The target was a PaaI family thioesterase from Lolliginicoccus. Its binding site was a largely nonpolar helical surface with adjoining loops and strands, and the binder was a 120-residue nanobody.

Target sequence: MPPIDTDQPRTRSIINAFIQQSIPAVPRLGIEVVELREGRAVSALPLEGNANHFGAMYAGSLFCAGELLAGVLVAPSFDFAAYYPTVKHLAIDYLRPARTDVLATAELDTTTLERMRADVTAQGRASWQLDVEITDTSGEIVATMSGECQVRSWT

Starting nanobody: QVQLVESGGGLVQAGGSLRLSCAASGSKNMPVRMGWYRQAPGKQREVVATSRLFLGDEYADSVKGRFTISRDNDKNTVDLQMNNLKPEDTADYYCRALIPGPYPKLGDYWGQGTQVTVSS

Predicted structure:
């Protein structure tokens, strides 16, 4: 495995290419992964093209920016030739209108990643909790997400 | 249908170089793994190098420092730059790709192979 304590710009570039080819709805919303390393992922969602008729960010676009991180966050840690990510449940709380571009941020700590590796070895799958903070350009939290996700063996 | 087409094999003097190329076509999804395997006469097929989509590349110990795998995700191609070739590198070289298919399949595809002969 490559070292987990360094930036992986190759992985970030490749994940955006993968998204563009595999999930065309995501780039149509303008969503890009702007930070990716083991245990941390950030997506960016532009207000341009995603505003509702009040000029605030469309709620569906906010959900998509965060939901994308369910697969993106585990990509540096789990070989997609052996495993694939799924979402079991995901909920979003809309806390205030977003009137700027936003960032969606998710993290996993090393202890959780180690437990997940043990679980996939033992059972062919691992459940984990996704928590997302969505922030505007001032740093205000405009939405939060929480849900249950899995990494599952193809076999 | 998914096809893997190798090119670049041939005869080369020891110490020389060759570049193998493999193109994957016929799939809507990017391969999550592409790589090179080889089989010398009378031996079992062995992994030479793999390129994993979101993880680092891997090499057999016998080729580290001499061979470099590189991947072009726009073209779904994988190349193997082989430098400082030795007679023991003589083998048929095969491209392999793992490609997500229609739900819930992970397809496992092999090329037909390209011969590399390294003469003393």
């Amino acid at each position: 495995m490559p070292p987990i304590d360094t930036d992986q710009p190759r992985t970030r570039s490749i994940i955006n290419a993968f998204i563009q080819q595999s999930i065309p709805a995501v780039p149509r919303l303008g969503i890009e992964v702007v930070e990716l390393r083991e245990g941390r992922a950030v997506s960016a969602l532009p207000l341009e093209g995603n505003a509702n008729h009040f000029g605030a960010m469309y709620a569906g676009s906010l959900f998509c920016a965060g939901e994308l991180l369910a697969g993106v966050l585990v990509a540096p840690s789990f070989d997609f030739a052996a495993y694939y990510p799924t979402v079991k449940h995901l909920a979003i709380d809309y806390l205030r209108p977003a009137r700027t571009d936003v960032l969606a941020t998710a993290e996993l700590d090393t202890t959780t990643l180690e437990r997940m590796r043990a679980d996939v070895t033992a059972q062919g799958r691992a459940s984990w909790q996704l928590d997302v903070e969505i922030t505007d350009t001032s740093g205000e939290i405009v939405a939060t997400m929480s849900g249950e996700c899995q990494v599952r063996s193809w076999t | 249908q998914v096809q893997l087409v190798e090119s670049g094999g041939g005869l080369v003097q020891a110490g020389g170089s060759l570049r193998l190329s493999c193109a994957a076509s016929g799939s809507k999804n990017m391969p999550v793994r592409m790589g090179w395997y080889r089989q010398a006469p009378g031996k079992q097929r062995e992994v030479v190098a793999t390129s994993r989509l979101f993880l680092g590349d891997e090499y057999a110990d016998s080729v580290k420092g001499r061979f470099t795998i590189s991947r072009d995700n726009d073209k779904n191609t994988v190349d193997l730059q082989m430098n400082n070739l030795k007679p023991e590198d003589t083998a048929d070289y095969y491209c392999r790709a793992l490609i997500p298919g229609p739900y819930p399949k992970l397809g496992d595809y092999w090329g037909q192979g390209t011969q590399v002969t390294v003469s003393s």

Every structure and outcome here came from computation, not measurement. Numbering runs sequentially along each chain rather than following an antibody scheme.

At the start, the nanobody's CDR1 laid M30 against target A17, F18 and Q21. CDR2 set L53 and F54 against target I14 and F18, and CDR3 reached target W154 through L106. Each variant carried nanobody replacements and was compared with its parent, the best design up to that point.

The first variant combined R33->K, L53->E, P100->R and L106->V. R33 had formed a salt bridge with target D79, L53 had covered target I14 and F18, and P100 and L106 had met target W154. For this variant, we'd expect binding to be much weaker than the parent's. No reliable pose emerged. Placing a charge against the nonpolar helix was one plausible cause.

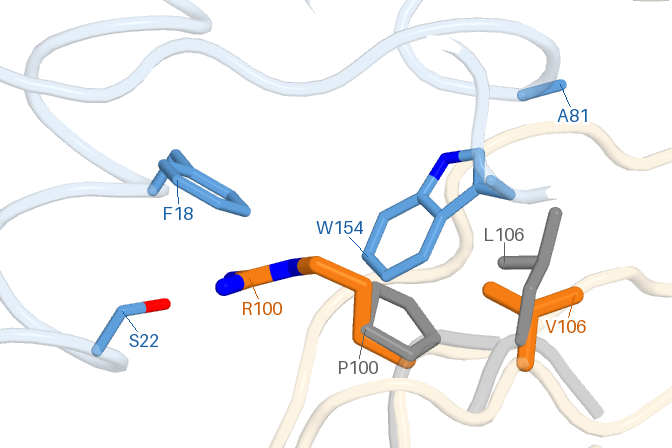
L106->V and P100->R laid onto the parent's pose near target A81 and W154, with old side chains gray, new ones orange and target residues blue. Throughout, dashed lines are the polar contacts of just the one model drawn; the text follows the consensus of the predictions, so the two can differ.

K105->E reversed the charge of a CDR3 residue that grazed target W154. The predicted effect was favorable for binding, and this variant became the parent. Glutamate also only grazed W154, while binder N29 gained a hydrogen bond to target S22. The local contacts did not explain the gain.

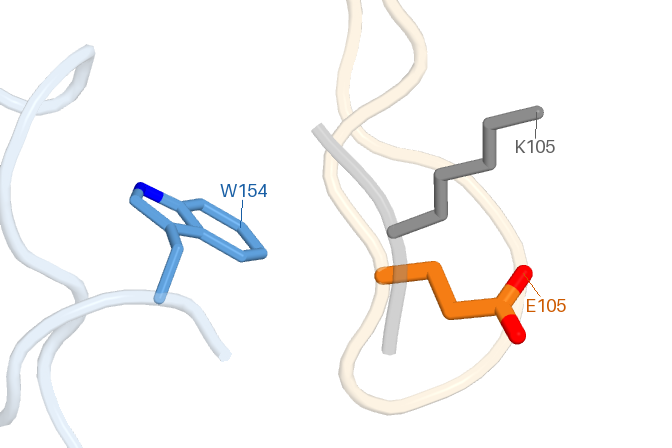
K105->E beside target W154.

F54->N replaced the CDR2 ring nestled among target I14, I15, F18, A75 and F80. When it was modeled, the complex was greatly destabilized. Asparagine hydrogen-bonded to the target backbone at A75, F78 and F80, but it left I14, I15 and F18, and the pose shifted. Polar bonds apparently could not make up for the lost nonpolar burial.

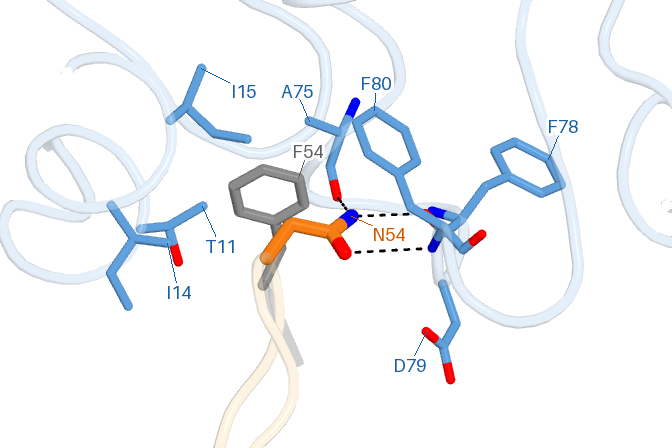
F54->N among target I14, I15, A75, F78 and F80.

P104->D altered a CDR3 proline that skimmed target Y84, W154 and T155. In silico, affinity was essentially unaltered, so the parent stayed. Aspartate rested against Y84 and T155 and made backbone hydrogen bonds with T155. Binder N29 lost its bond to target S22, which may have offset these gains.

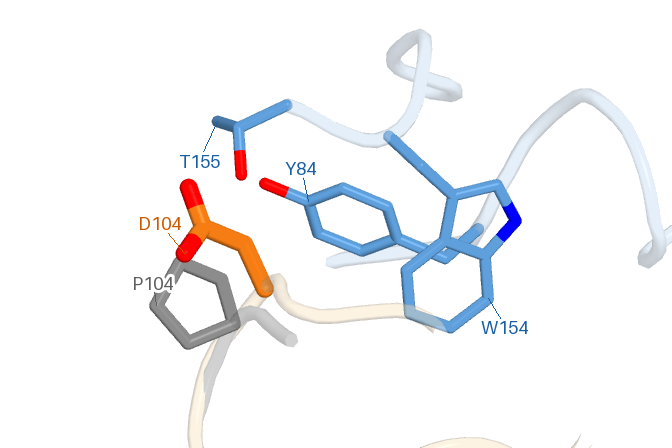
P104->D near target Y84, W154 and T155.

Next came N29->R, R33->L, G56->D and P104->R. In CDR1, N29 had bonded to target S22 and R33 had paired with target D79. G56 had no steady partner, and P104 had skimmed target Y84. Swapped into the parent, the set boosted predicted binding and was carried forward. R29 leaned on S22, L33 kept contact with target A81 without the salt bridge, and D56 stayed free. R104 lay against Y84 and hydrogen-bonded to it, despite the like charge of target R152 nearby. That contact may have helped, though this variant alone could not apportion credit.

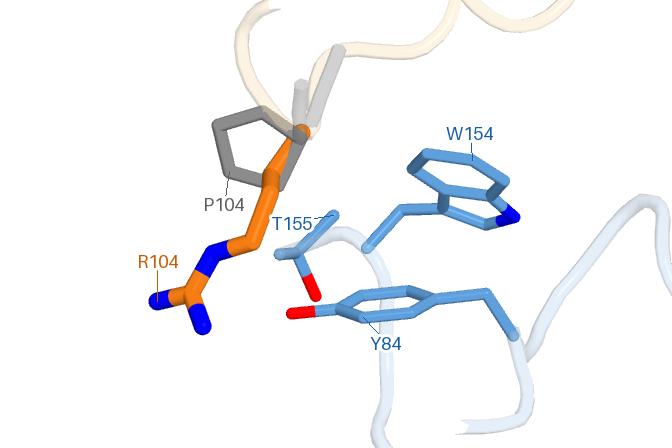
P104->R near target Y84, W154 and T155.

K28->R, L53->V, R104->L and L106->V changed residues that respectively met target Q21, I14 and F18, Y84, and A81 and W154. The short version: likely much worse binding. L104 retained Y84 without the hydrogen bond, V53 scarcely reached the helix, and V106 lost A81. The valines may have been too short to fill the leucines' places.

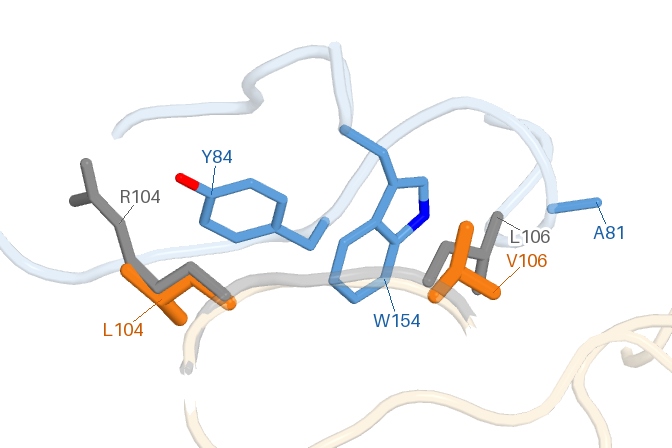
R104->L and L106->V near target A81, Y84 and W154.

Another variant joined L53->D and F54->Y, both facing target I14 and F18, with R104->S at target Y84 and L106->Y at target A81 and W154. We'd expect its binding to be far weaker than the parent's. It could not be placed with confidence, perhaps partly because the nonpolar patch was again offered an acid.

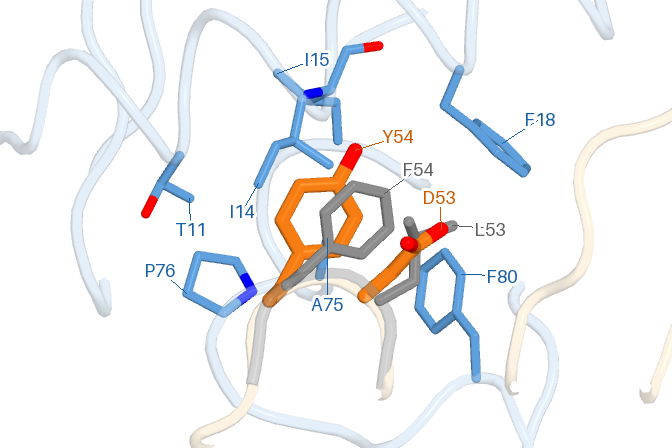
F54->Y and L53->D laid onto the parent's pose near target I14, I15, F18 and F80.

G101->L added a side chain at a CDR3 position with no lasting target contact. The computed effect was neutral, and glycine was kept. Leucine found no partner either, and binder L106 slipped off target A81.

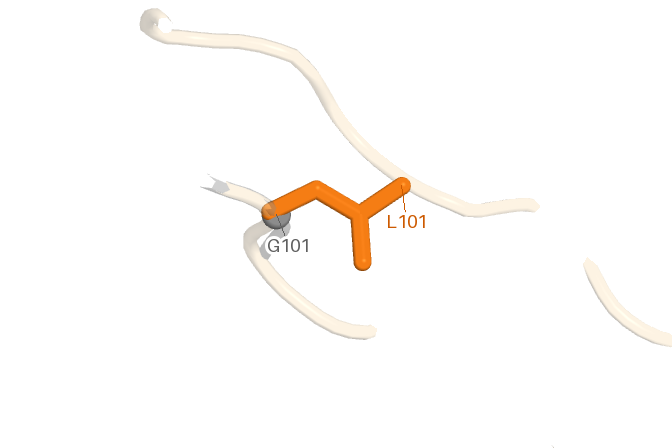
G101->L, with no target residue close enough to draw.

P31->F changed a CDR1 residue that also lacked a steady partner. When it was modeled, the complex was stabilized, giving a new parent. F31 stayed off the target, but binder R52 and L55 gained packing on target D79 and P76, respectively. Meanwhile, binder N73 lost a bond to target Q21 and L106 left target A81. The benefit was presumably indirect, perhaps through loop shape.

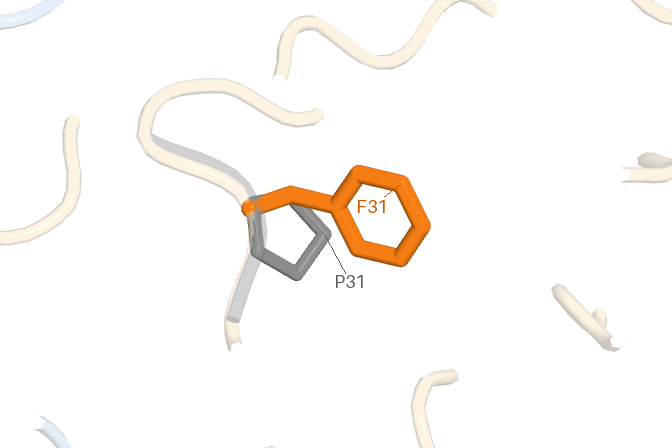
P31->F, with no target residue close enough to draw.

M30->Y replaced a methionine that lay across target A17, F18 and Q21 and made a backbone hydrogen bond to target S22. In silico, affinity hardly changed, and the parent was retained. Tyrosine covered the same surface without that bond, suggesting that either bulky side chain could serve.

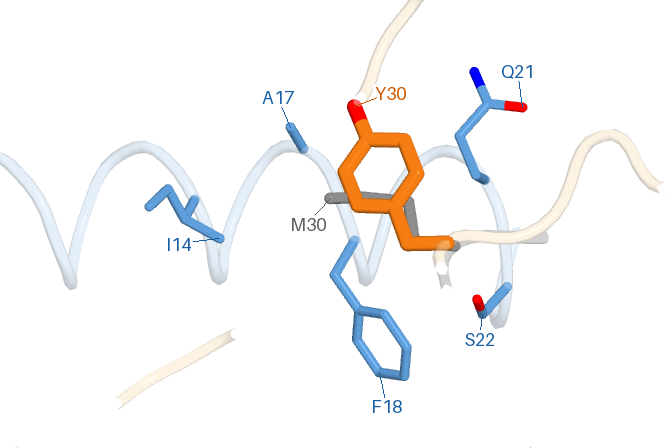
M30->Y against target A17, F18, Q21 and S22.

R29->N, L33->R and R104->P restored starting residues at positions touching target S22, A81 and Y84, and came with D57->T, which lay off the interface. Swapped into the parent, they severely impaired predicted binding. The salt bridge to target D79 returned, but N29 and P104 made only glancing contacts, and binder M30 lost its bond to S22. The bridge seemingly could not compensate.

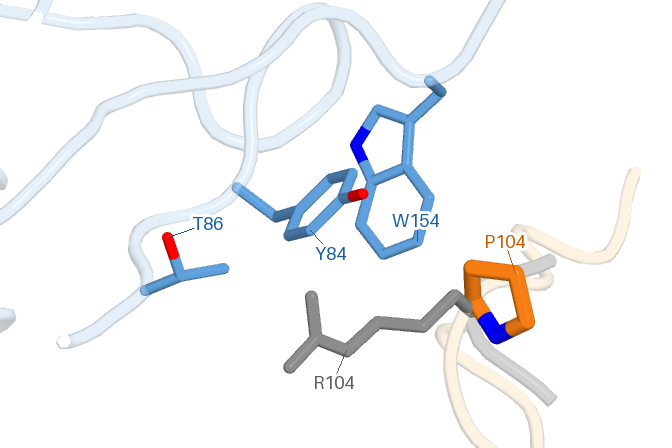
R104->P near target Y84, T86 and W154.

L106->T put a smaller, polar residue where leucine had rested on target W154. In short, binding was likely much worse. Threonine made no lasting contact, and binder R29 and R104 came away from target S22 and Y84. Although binder P102 now reached W154, leucine's nonpolar bulk appeared to matter for seating the wider interface.

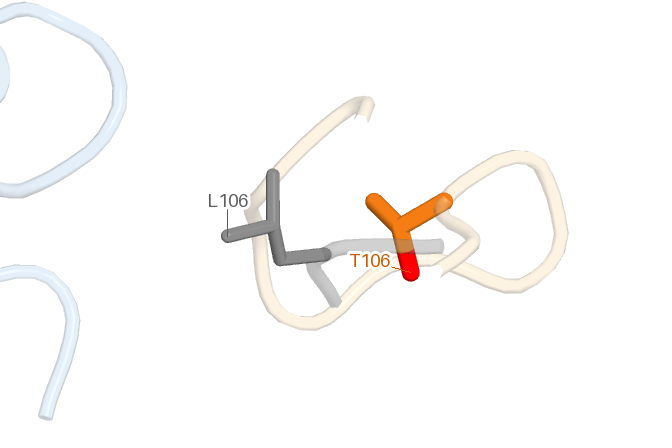
L106->T with the parent laid onto the new pose and no target residue close enough to draw.

R29->N, R52->L, L53->E and F54->S were tried together. R29 had touched target S22, R52 had formed a salt bridge with target D79, and L53 and F54 had covered the nonpolar helix. We'd expect binding far below the parent's. No trustworthy pose was found, plausibly because CDR2 had given up both its charge pairing and its hydrophobic tip.

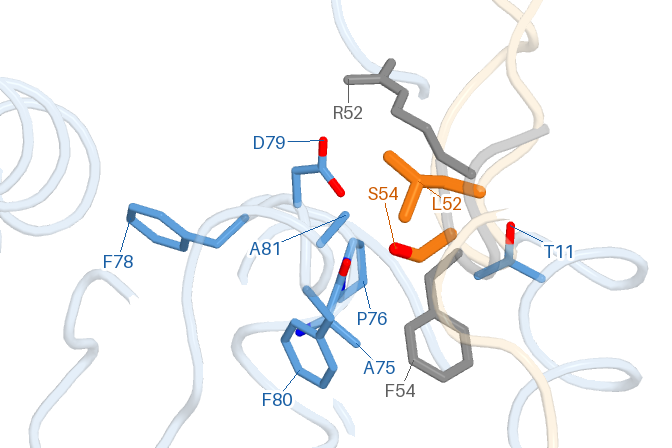
F54->S and R52->L laid onto the parent's pose near target A75, D79 and F80.

R104->P, on its own, removed the arginine lying against target Y84. The predicted effect was strongly unfavorable. Proline settled on target W154 instead and the pose shifted, drawing binder R52 off target D79 and binder F54 off target F18 and A75. Arginine probably helped orient the nanobody. Since aspartate had also reached Y84 without benefit, merely touching that ring seemed insufficient.

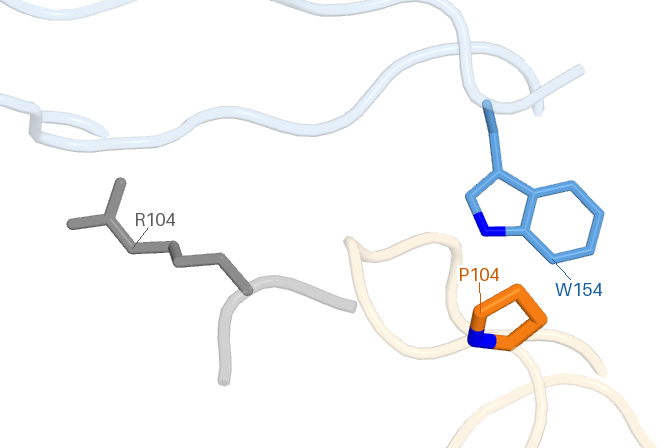
R104->P near target W154, with the parent laid onto the new pose.

V32->Y, F54->I, P100->E and L106->V followed. V32 had touched target F80 and A81, F54 had filled the nonpolar patch, and P100 and L106 had rested on target W154. When the set was modeled, the complex was destabilized. In a shifted pose, Y32 hydrogen-bonded to target D79 and the F80 backbone, but I54 lost target I14, F18 and F80, and neither E100 nor V106 held on. The lost packing likely outweighed the new bonds.

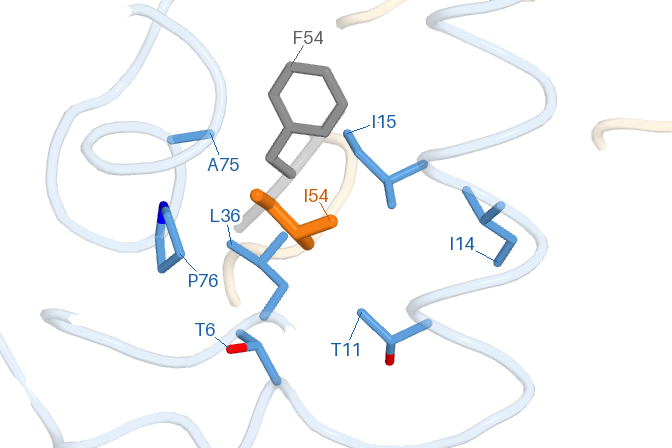
F54->I among target T11, I14, I15, A75 and P76.

K28->N, F54->D, L55->Y and E105->D spanned all three loops. K28 and E105 had brushed target Q21 and W154, F54 had occupied its patch, and L55 had lain on target P76 and D79. In silico, affinity fell sharply. No dependable pose resulted, and the cost of burying aspartate at position 54 was a reasonable suspect.

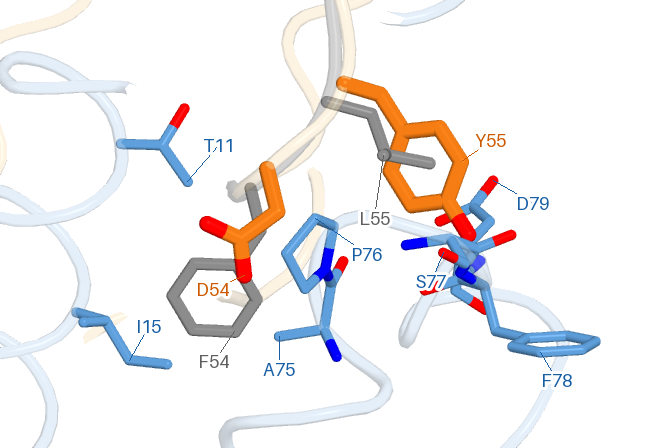
F54->D and L55->Y laid onto the parent's pose near target I15, A75, P76 and D79.

The best design carried N29->R, P31->F, R33->L, G56->D, P104->R and K105->E. It was predicted to bind far better than the start, with a confidently modeled interface.

Final nanobody: QVQLVESGGGLVQAGGSLRLSCAASGSKRMFVLMGWYRQAPGKQREVVATSRLFLDDEYADSVKGRFTISRDNDKNTVDLQMNNLKPEDTADYYCRALIPGPYRELGDYWGQGTQVTVSS

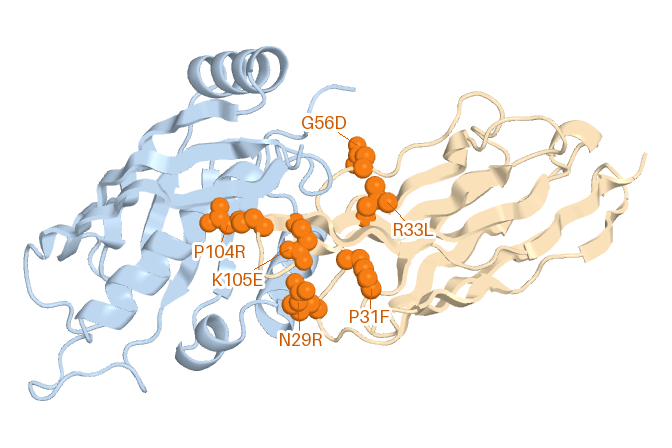
The final complex, with the target pale blue, the binder pale orange and side chains that differ from the start as orange spheres.

For this target, the predictions favored a hydrophobic CDR2 tip, with F54 among target I14, I15, F18, A75 and F80, flanked by L53 and L55, and with R52 paired to target D79. In CDR3, they favored arginine at 104 against target Y84 and leucine at 106 against target W154. CDR1 accepted methionine or tyrosine at 30 and benefited from phenylalanine at 31, while the salt bridge from binder position 33 appeared dispensable. Glutamate was preferred to lysine at 105, for reasons the contacts left unclear. The predictions argued against small polar residues at 54 or 106 and proline at 104. Acids at 53 also looked best avoided, though they were only tried alongside other replacements.